The target is a Nif11 domain-containing protein from Desulfovibrionaceae.

Target sequence: MNAASMREAVKAFYDDLSREPRLRAAFEALDPSRGRTAWLRDVVGLGREFGHVFDERTFAAVSEELAGGAKPARPWWRFW

Starting antibody Fv, with its heavy chain (HC) and light chain (LC) each numbered sequentially: VH: EVQLVESGGGLVQPGGSLRLSCAASGFSLKYVTIHWVRQAPGKGLEWVAAINGLFRKTYYADSVKGRFTISADTSKNTAYLQMNSLRAEDTAVYYCSRSTWFLPLDVWGQGTLVTVSS VL: DIQMTQSPSSLSASVGDRVTITCRASQDISILLAWYQQKPGKAPKLLIYSADELESGVPSRFSGSRSGTDFTLTISSLQPEDFATYYCQQGYSNPRTFGQGTKVEIK

The predicted pose of the binder on its target:
């Protein structure tokens, strides 16, 4: 599975969250207090259960893009 | 640039109403939770309300339940706080902020002042 | 509701000092603790999330740690621009709750 296909799968997962009550309920039941890594692993598993194949890194990256969160540019002075 | 801008603050009498706006740019409200956090003069931060953009689920502090309503208009990329039955203790700077799945309150507006006074 | 108890309420320190601020949760919140900096007349700024992760662009002199329900923000070498009020905040449940704040004054 290449990175472009997984990015599309994350977007499709978000579309399903909007339309599928069973998926929405399962997603809302995930426990973020288990920590970021465990929560991401649970999301990946839930995605696969509903026919969307993506990894933790791709889910995080697409989610940050959709929220507008680009990584900060390195300060120019760091090249010296 | 990711930005939130509040507006709609002002002077209002007790029992009055006011609607605050939180305009988002550089991202879609659909994929974040929008929070209202207030700060009374010289006091600390108090969480007020939140709306999850994807699920449209709303949450309120007990101090404002039944008086305040949070909402969002995805087509205008703007969240709102409708404040009714205002009291003197609601006097504060009101900030909107956002959270994502991964980050708590990572972007804040500059705040809008609400003064409830006779 | 989860109460966040912050200590001290204020402190004075010199440039270059190591500063430690503590925050205790009234129940288990896992790692779901954030630290914010607020300067007078400005909105709060996120410094630390998930108890010990630095937000992008935050200087490395800031660090966070957790022991059970006790959380610590440390500034390893205080700078003049660190004069501010610091808040902890739990992200475990709604209502989100903040500590009362710690005002850091530079001598």
């Amino acid at each position: 599975m290449n990175a472009a296909s997984m990015r599309e799968a994350v977007k499709a997962f978000y579309d399903d969250l909007s339309r599928e009550p069973r998926l929405r309920a399962a997603f809302e039941a995930l426990d973020p207090s288990r920590g970021r890594t465990a929560w991401l692993r649970d999301v990946v598993g839930l995605g696969r259960e509903f026919g969307h194949v993506f990894d933790e890194r791709t889910f995080a990256a697409v989610s940050e893009e959709l929220a507008g969160g680009a990584k900060p540019a390195r300060p120019w002075w760091r090249f010296w | 640039e990711v930005q939130l801008v509040e507006s709609g603050g002002g002077l209002v009498q007790p029992g009055g109403s006011l609607r605050l706006s939180c305009a988002a740019s550089g991202f879609s409200l659909k994929y974040v939770t929008i929070h209202w956090v207030r700060q009374a003069p010289g006091k600390g931060l108090e969480w007020v309300a939140a709306i999850n953009g994807l699920f449209r689920k709303t949450y309120y502090a007990d101090s404002v339940k039944g008086r305040f309503t949070i909402s969002a208009d995805t087509s205008k990329n703007t969240a709102y706080l409708q404040m009714n039955s205002l009291r003197a203790e609601d006097t504060a700077v009101y900030y909107c902020s956002r959270s994502t799945w991964f980050l708590p309150l990572d972007v804040w507006g500059q705040g809008t002042l609400v003064t409830v006074s006779s | 509701d989860i109460q966040m108890t912050q200590s001290p309420s204020s402190l004075s320190a010199s440039v270059g000092d190591r500063v430690t601020i503590t925050c205790r949760a009234s129940q288990d919140i896992s790692i779901l603790l954030a630290w914010y900096q607020q300067k007078p007349g400005k909105a709060p700024k996120l410094l630390i999330y998930s108890a010990d992760e630095l937000e992008s662009g935050v200087p490395s002199r800031f660090s966070g740690s957790r022991s059970g329900t006790d959380f610590t923000l440390t500034i390893s070498s205080l700078q003049p621009e660190d004069f501010a009020t610091y808040y902890c905040q739990q992200g475990y449940s709604n209502p989100r709750t903040f500590g009362q704040g710690t005002k850091v004054e530079i001598k």

All structures and binding effects described here are inferred by computation, and none has been measured.

The first mutant combines HC F27D in CDR-H1 with HC R98I in CDR-H3. Both original residues meet the target's A67, the phenylalanine by resting against it and the arginine through a hydrogen bond to its backbone. Predicted affinity decreases sharply, and the starting design remains the incumbent. The complex cannot be modelled reliably, so there are no new contacts to read. Putting a carboxylate against a nonpolar alanine could be costly, as could removing the arginine's charge.

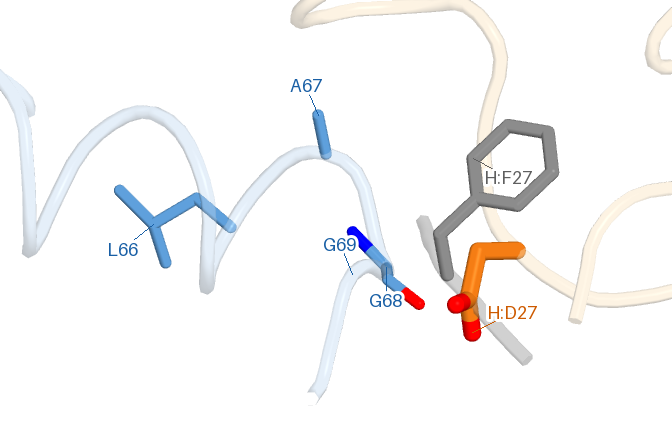
HC F27D beside target L66, A67, G68 and G69, with the old side chain in gray, the new one in orange and target residues in blue. In every panel, a dashed line is a polar contact in that particular model; some don't hold up in repeat predictions, and the text doesn't count them.

Next come HC T100S, at a CDR-H3 residue that grazes target A67, and LC Y92T, at a CDR-L3 tyrosine lying against target S33. This mutant scores below the incumbent. The serine still grazes A67, but the threonine has no stable contact, and the binder shifts, separating HC V2 from target G68. Two smaller side chains may leave the edges of the interface less well supported.

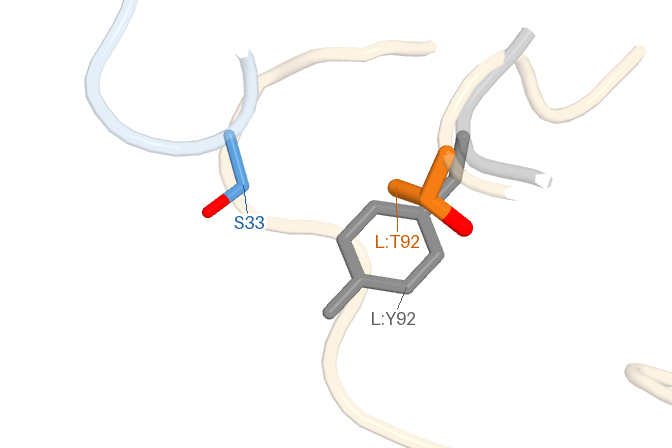
LC Y92T near target S33.

LC Y92H takes the same tyrosine on target S33 and pairs it with HC K57P, at a CDR-H2 lysine just within reach of target E28. The pair is computed to be unfavorable. The histidine only brushes S33, and the proline has no lasting contact. Proline both constrains the backbone and removes a positive charge near a glutamate, either of which might matter.

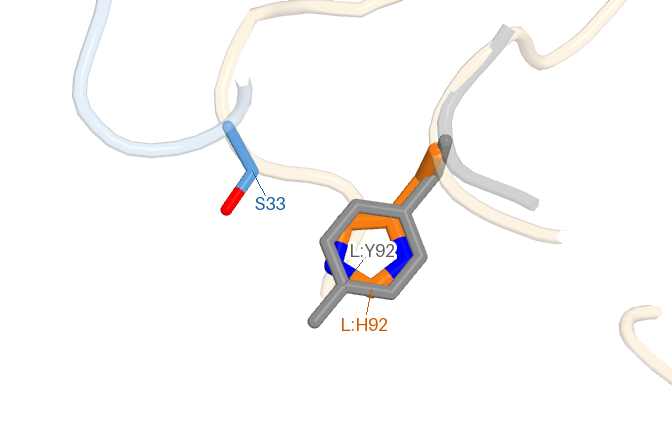
LC Y92H near target S33.

HC L54Y changes a CDR-H2 leucine nestled against target Y14 and L17, while LC S56G changes a CDR-L2 serine with no consistent contact. The result is a much poorer predicted binder, with no trustworthy placement on the target. A rigid tyrosine may be too bulky for the leucine's spot, though a contribution from the glycine cannot be excluded.

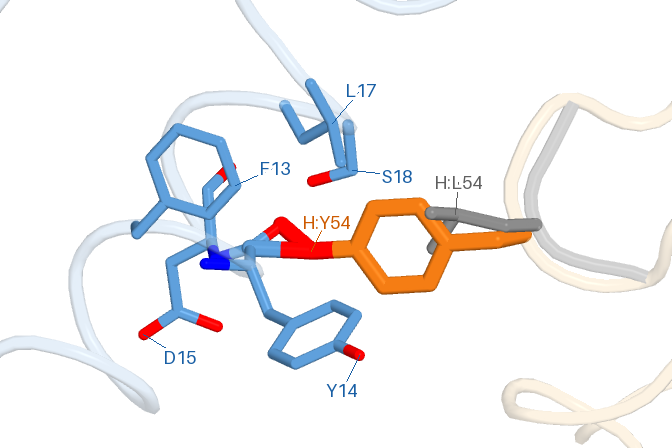
HC L54Y with target F13, Y14, D15, L17 and S18.

In CDR-H3, HC W101 hydrogen-bonds to target Y14 and sits against target F27 and W39. The next mutant makes HC W101A together with LC S56F, at the serine that lacks a stable contact. Predicted affinity decreases. The alanine retains only W39. In a shifted pose, LC F56 reaches target P72, and target K71 forms salt bridges with HC D106 and LC E55 while also approaching the like-charged HC R98. These peripheral gains apparently cannot replace a large ring among the target's aromatics.

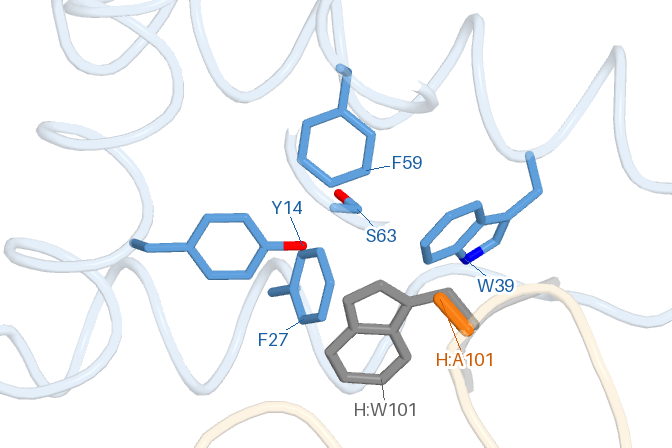
HC W101A with target Y14, F27, W39, F59 and S63.

HC Y31V replaces a CDR-H1 tyrosine that lies across target Y14 and L66. Its partner, LC S30Y, replaces a CDR-L1 serine that touches target S33 and hydrogen-bonds to its backbone. Together they are predicted to diminish binding. The binder moves, the valine meets L66 and A67 but misses Y14, and HC V32 loses A67. The new tyrosine touches S33 without the hydrogen bond. Each mutation gives up an interaction, so both may share the cost.

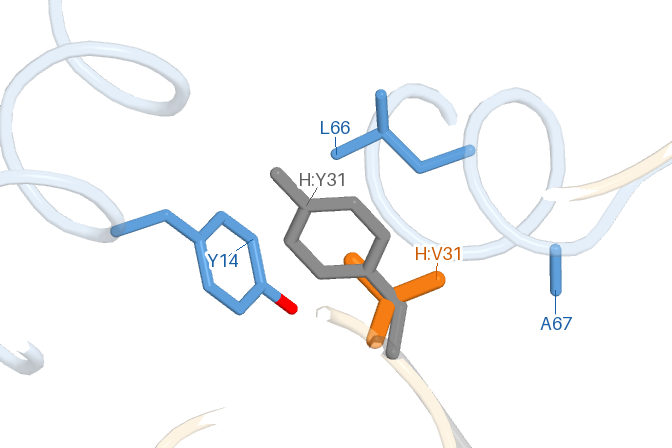
HC Y31V with target Y14, L66 and A67.

HC Y31F makes a smaller change to the tyrosine on target Y14 and L66, and HC K57H alters the lysine that skims target E28. The mutant scores below the incumbent. Although the pose shifts, the phenylalanine keeps both neighbors, and the histidine lies against E28 and hydrogen-bonds to it. The contacts do not explain the decline, though the missing hydroxyl and the lysine's lost charge are candidates.

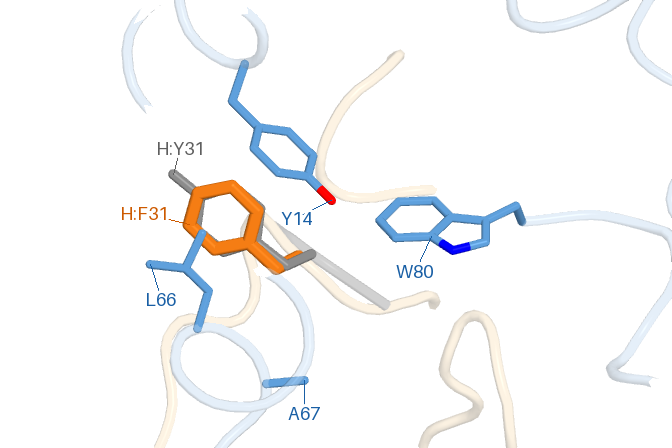
HC Y31F with target Y14, L66, A67 and W80.

Two light-chain mutations follow: LC I31Y, at a CDR-L1 isoleucine that grazes target G35, and LC Y92K, at the tyrosine on target S33. Predicted affinity increases, and this mutant becomes the incumbent. LC Y31 covers S33 and G35 and hydrogen-bonds to the backbone of target P32 and R36, while LC K92 only brushes S33. Salt bridges also appear from HC K57 to target E28, and from HC D106 and LC E55 to target K71. Tyrosine plausibly suits this spot because its ring can lie over small residues while its hydroxyl reaches the main chain, but its effect is not separated from the lysine's.

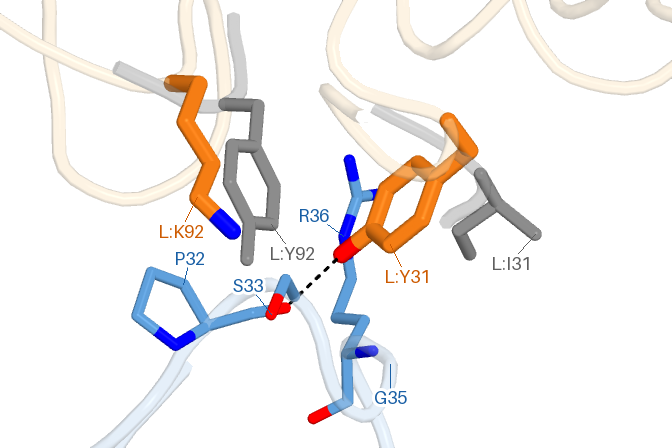
LC I31Y and LC Y92K with target P32, S33, G35 and R36.

HC S28N changes a CDR-H1 serine at the fringe of target L66. With it comes HC W101M, at the tryptophan that bonds to target Y14 and now contacts target F27, W39 and F59. The mutant is a poorer predicted binder. The asparagine stays marginal, and the methionine keeps W39 and F59 but loses F27 and the hydrogen bond. HC V2, F102 and D106 also lose target G68, W39 and K71, respectively. As with alanine, the likely lesson is that hydrophobicity alone cannot stand in for the broad, hydrogen-bonding indole.

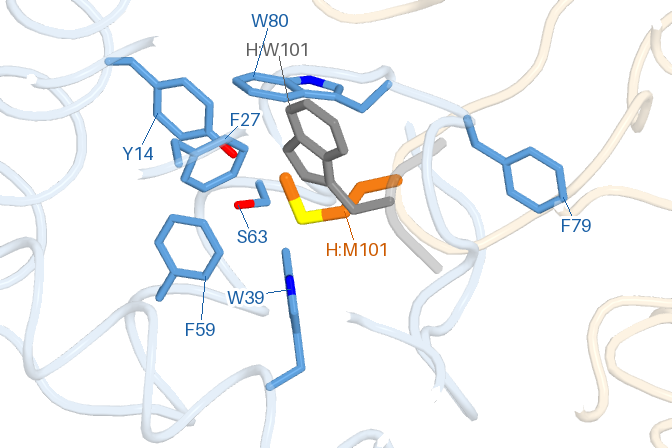
HC W101M with target Y14, F27, W39, F59, S63, F79 and W80.

HC F27Y and HC F55Y each add a hydroxyl, one to the ring on target A67 and the other to a CDR-H2 ring against target L17, R24, F27 and E28. The pair is predicted to boost binding, and both mutations are carried forward. HC Y27 stays on A67, while HC Y55 keeps L17 and R24, loses target F27 and adds a hydrogen bond to E28. HC L54 gains target S18, and the salt bridges to target K71 disappear. Tyrosine at HC 55 seems well matched to a patch that is partly nonpolar and partly charged.

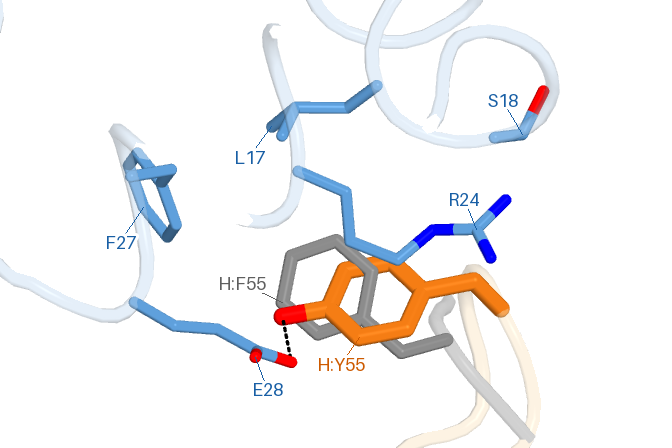
HC F55Y with target L17, S18, R24, F27 and E28.

HC R98K changes the arginine bonded to the backbone of target A67, and LC Y49I changes a framework tyrosine that skims target R36. This mutant scores above the incumbent and takes its place. The lysine merely grazes A67, and the isoleucine lightly touches target R36 and R74. Nearby, HC Y27 gains target G68, and HC W101 trades target F27 for L40 and S63, while HC F102 loses L40 and a backbone hydrogen bond to R36. Neither new residue does much directly, so the benefit may come from how CDR-H3 settles.

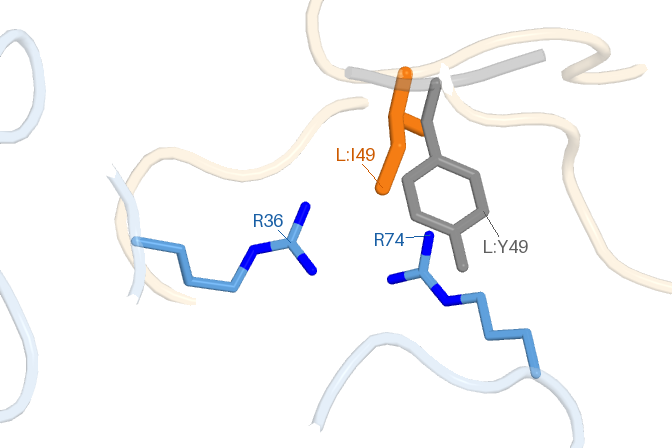
LC Y49I with target R36 and R74.

Two reversions come next: HC Y27F, at the ring on target A67 and G68, and LC I49Y, at the isoleucine skimming target R36 and R74. Predicted affinity is essentially unchanged, and the incumbent stays. The phenylalanine makes the same contacts, and the tyrosine has no stable ones. Unless the reversions cancel each other, this points to HC F55Y and HC R98K as the more useful halves of their pairs.

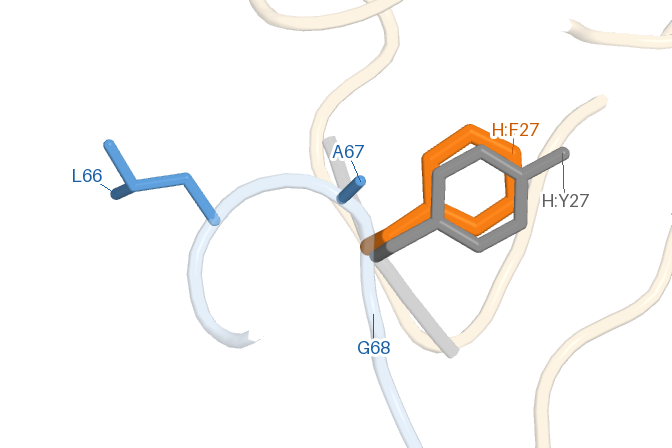
HC Y27F with target L66, A67 and G68.

HC F102L alters the CDR-H3 ring against target P32, R36 and W39, alongside LC S56G, at a serine that now brushes target A73. The combination is computed to be unfavorable. The leucine keeps R36 and W39 and reaches target L40 and A60, but leaves P32, and the glycine makes no lasting contact. HC W101 moves from target L40 and S63 toward target Y14 and F27. A flat ring may fit this site better than a branched chain, although the glycine could also be responsible.

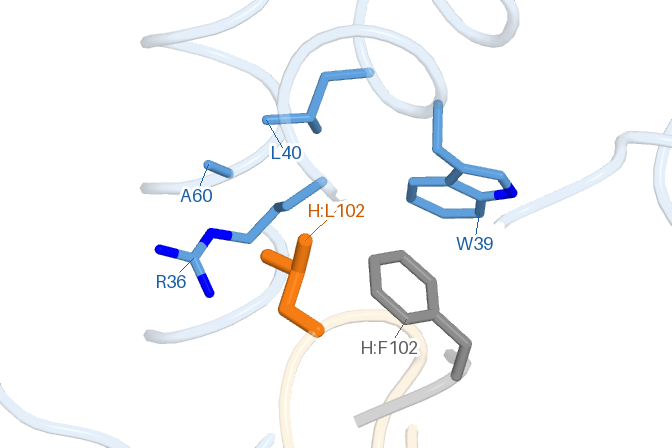
HC F102L with target R36, W39, L40 and A60, the old binder laid onto the new pose.

LC S50Q lengthens a CDR-L2 residue that hydrogen-bonds to target R36, and LC K92T shortens the lysine grazing target S33. Predicted affinity decreases. The glutamine keeps the bond and also lies along R36, LC Y31 gains a hydrogen bond to the backbone of target G35, and the threonine loses touch with the target. The contacts offer no clear explanation, though threonine at LC 92 was also part of an earlier unfavorable pair.

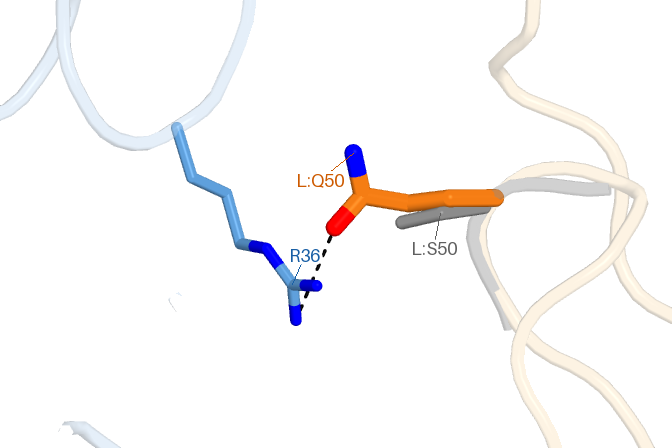
LC S50Q with target R36.

HC V32I and LC L32F enlarge residues that rest on target A67 and P32, respectively. The mutant is a poorer predicted binder. Both contacts survive, and the phenylalanine adds target S33, but HC Y27 loses A67, HC L54 loses target Y14 and HC W101 loses target L40. The added bulk may prop apart surfaces that already fit closely.

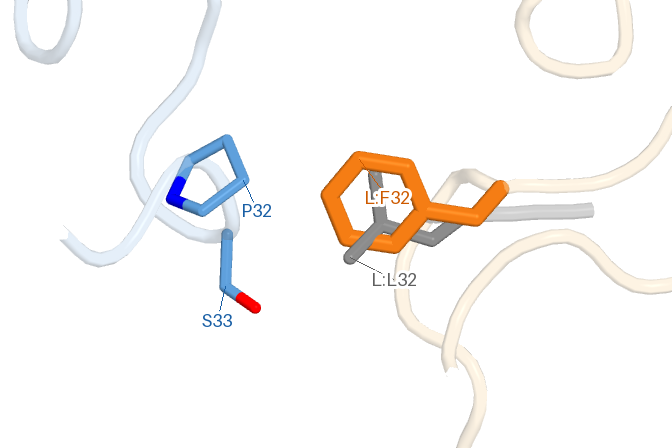
LC L32F with target P32 and S33.

In CDR-H1, HC S28G and HC K30I change residues that only skirt target L66 and D15, respectively. These mutations are predicted to diminish binding. The glycine still skirts L66, the isoleucine has no stable contact, and HC Y55 loses its hydrogen bond to target E28. A looser loop, or the loss of a positive charge near D15, could be the cause.

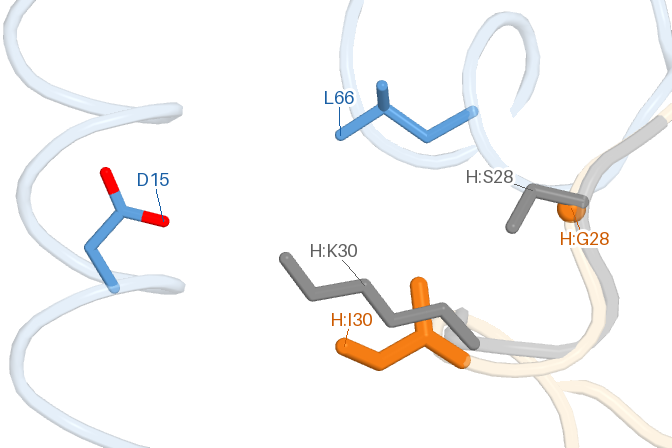
HC S28G and HC K30I with target D15 and L66.

HC Y55R replaces the tyrosine that lies against target L17 and R24 and bonds to target E28, while HC L103K replaces a CDR-H3 leucine grazing target R36. This mutant scores far below the incumbent. The binder shifts, leaving the arginine in faint contact with target F27 and E28, and the lysine with target E64 and W80. HC F102 gains target L40 and A60, but HC W101 loses L40, target F59 and its bond to target Y14. Positive charges introduced near the target's R24 and R36 may be repelled, and the ring at HC 55 is gone as well.

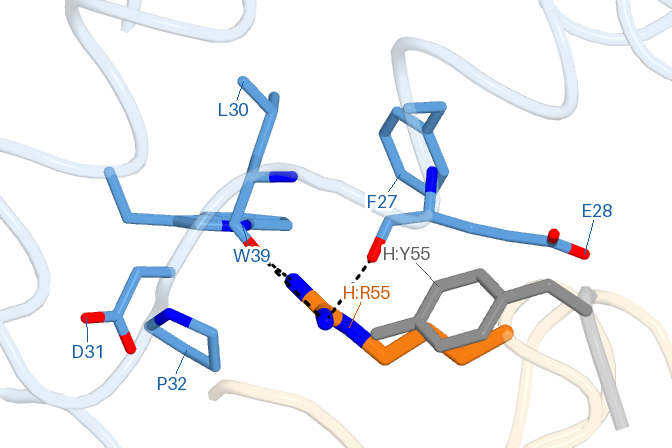
HC Y55R with target F27, E28, L30, D31, P32 and W39, the old binder laid onto the new pose.

The best design overall carries HC F27Y, F55Y and R98K with LC I31Y, Y49I and Y92K. Its predicted affinity is far above that of the starting design, and its interface is modelled with confidence.

Final sequence: VH: EVQLVESGGGLVQPGGSLRLSCAASGYSLKYVTIHWVRQAPGKGLEWVAAINGLYRKTYYADSVKGRFTISADTSKNTAYLQMNSLRAEDTAVYYCSKSTWFLPLDVWGQGTLVTVSS VL: DIQMTQSPSSLSASVGDRVTITCRASQDISYLLAWYQQKPGKAPKLLIISADELESGVPSRFSGSRSGTDFTLTISSLQPEDFATYYCQQGKSNPRTFGQGTKVEIK

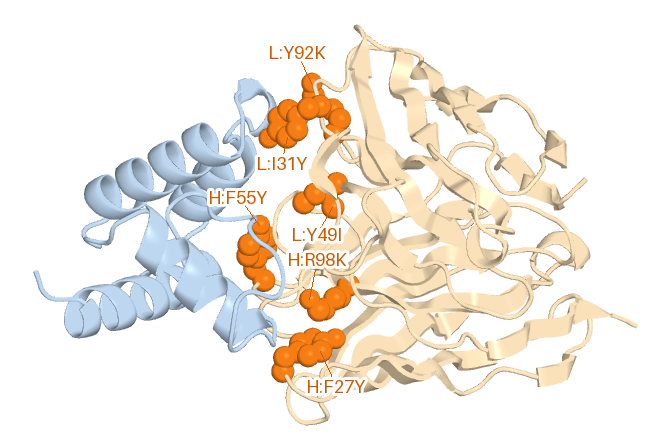
The final complex, with the target in pale blue, the binder in pale orange and side chains that differ from the start as orange spheres.

The predictions favor aromatic side chains against this target's helices, especially ones that can also form hydrogen bonds. At the center, they favor tryptophan at HC 101, bonded to target Y14 and set against target W39, L40, F59, A60 and S63, with phenylalanine at HC 102 on target P32, R36 and W39. Around target L17, R24 and E28, the preferred set is leucine at HC 54, tyrosine at HC 55 and lysine at HC 57. Target L66, A67 and G68 are served by tyrosine at HC 31, a compact valine at HC 32 and either phenylalanine or tyrosine at HC 27, with lysine close by at HC 98.

On the light chain, the models favor tyrosine at LC 31 and serine at LC 30 to bond with the target's backbone between P32 and R36, and leucine at LC 32 to cover P32. LC S50 and LC E53 give target R36 a hydrogen bond and a salt bridge.

Since every mutant changes two positions, the warnings are tentative. The predictions argue against shrinking HC W101 or F102, adding bulk at HC 54 or at position 32 of either chain, and putting charges in place of the nonpolar or aromatic residues at HC 27, 55 and 103. Extra contacts at the rim do not appear to repay a disturbance of the aromatic center.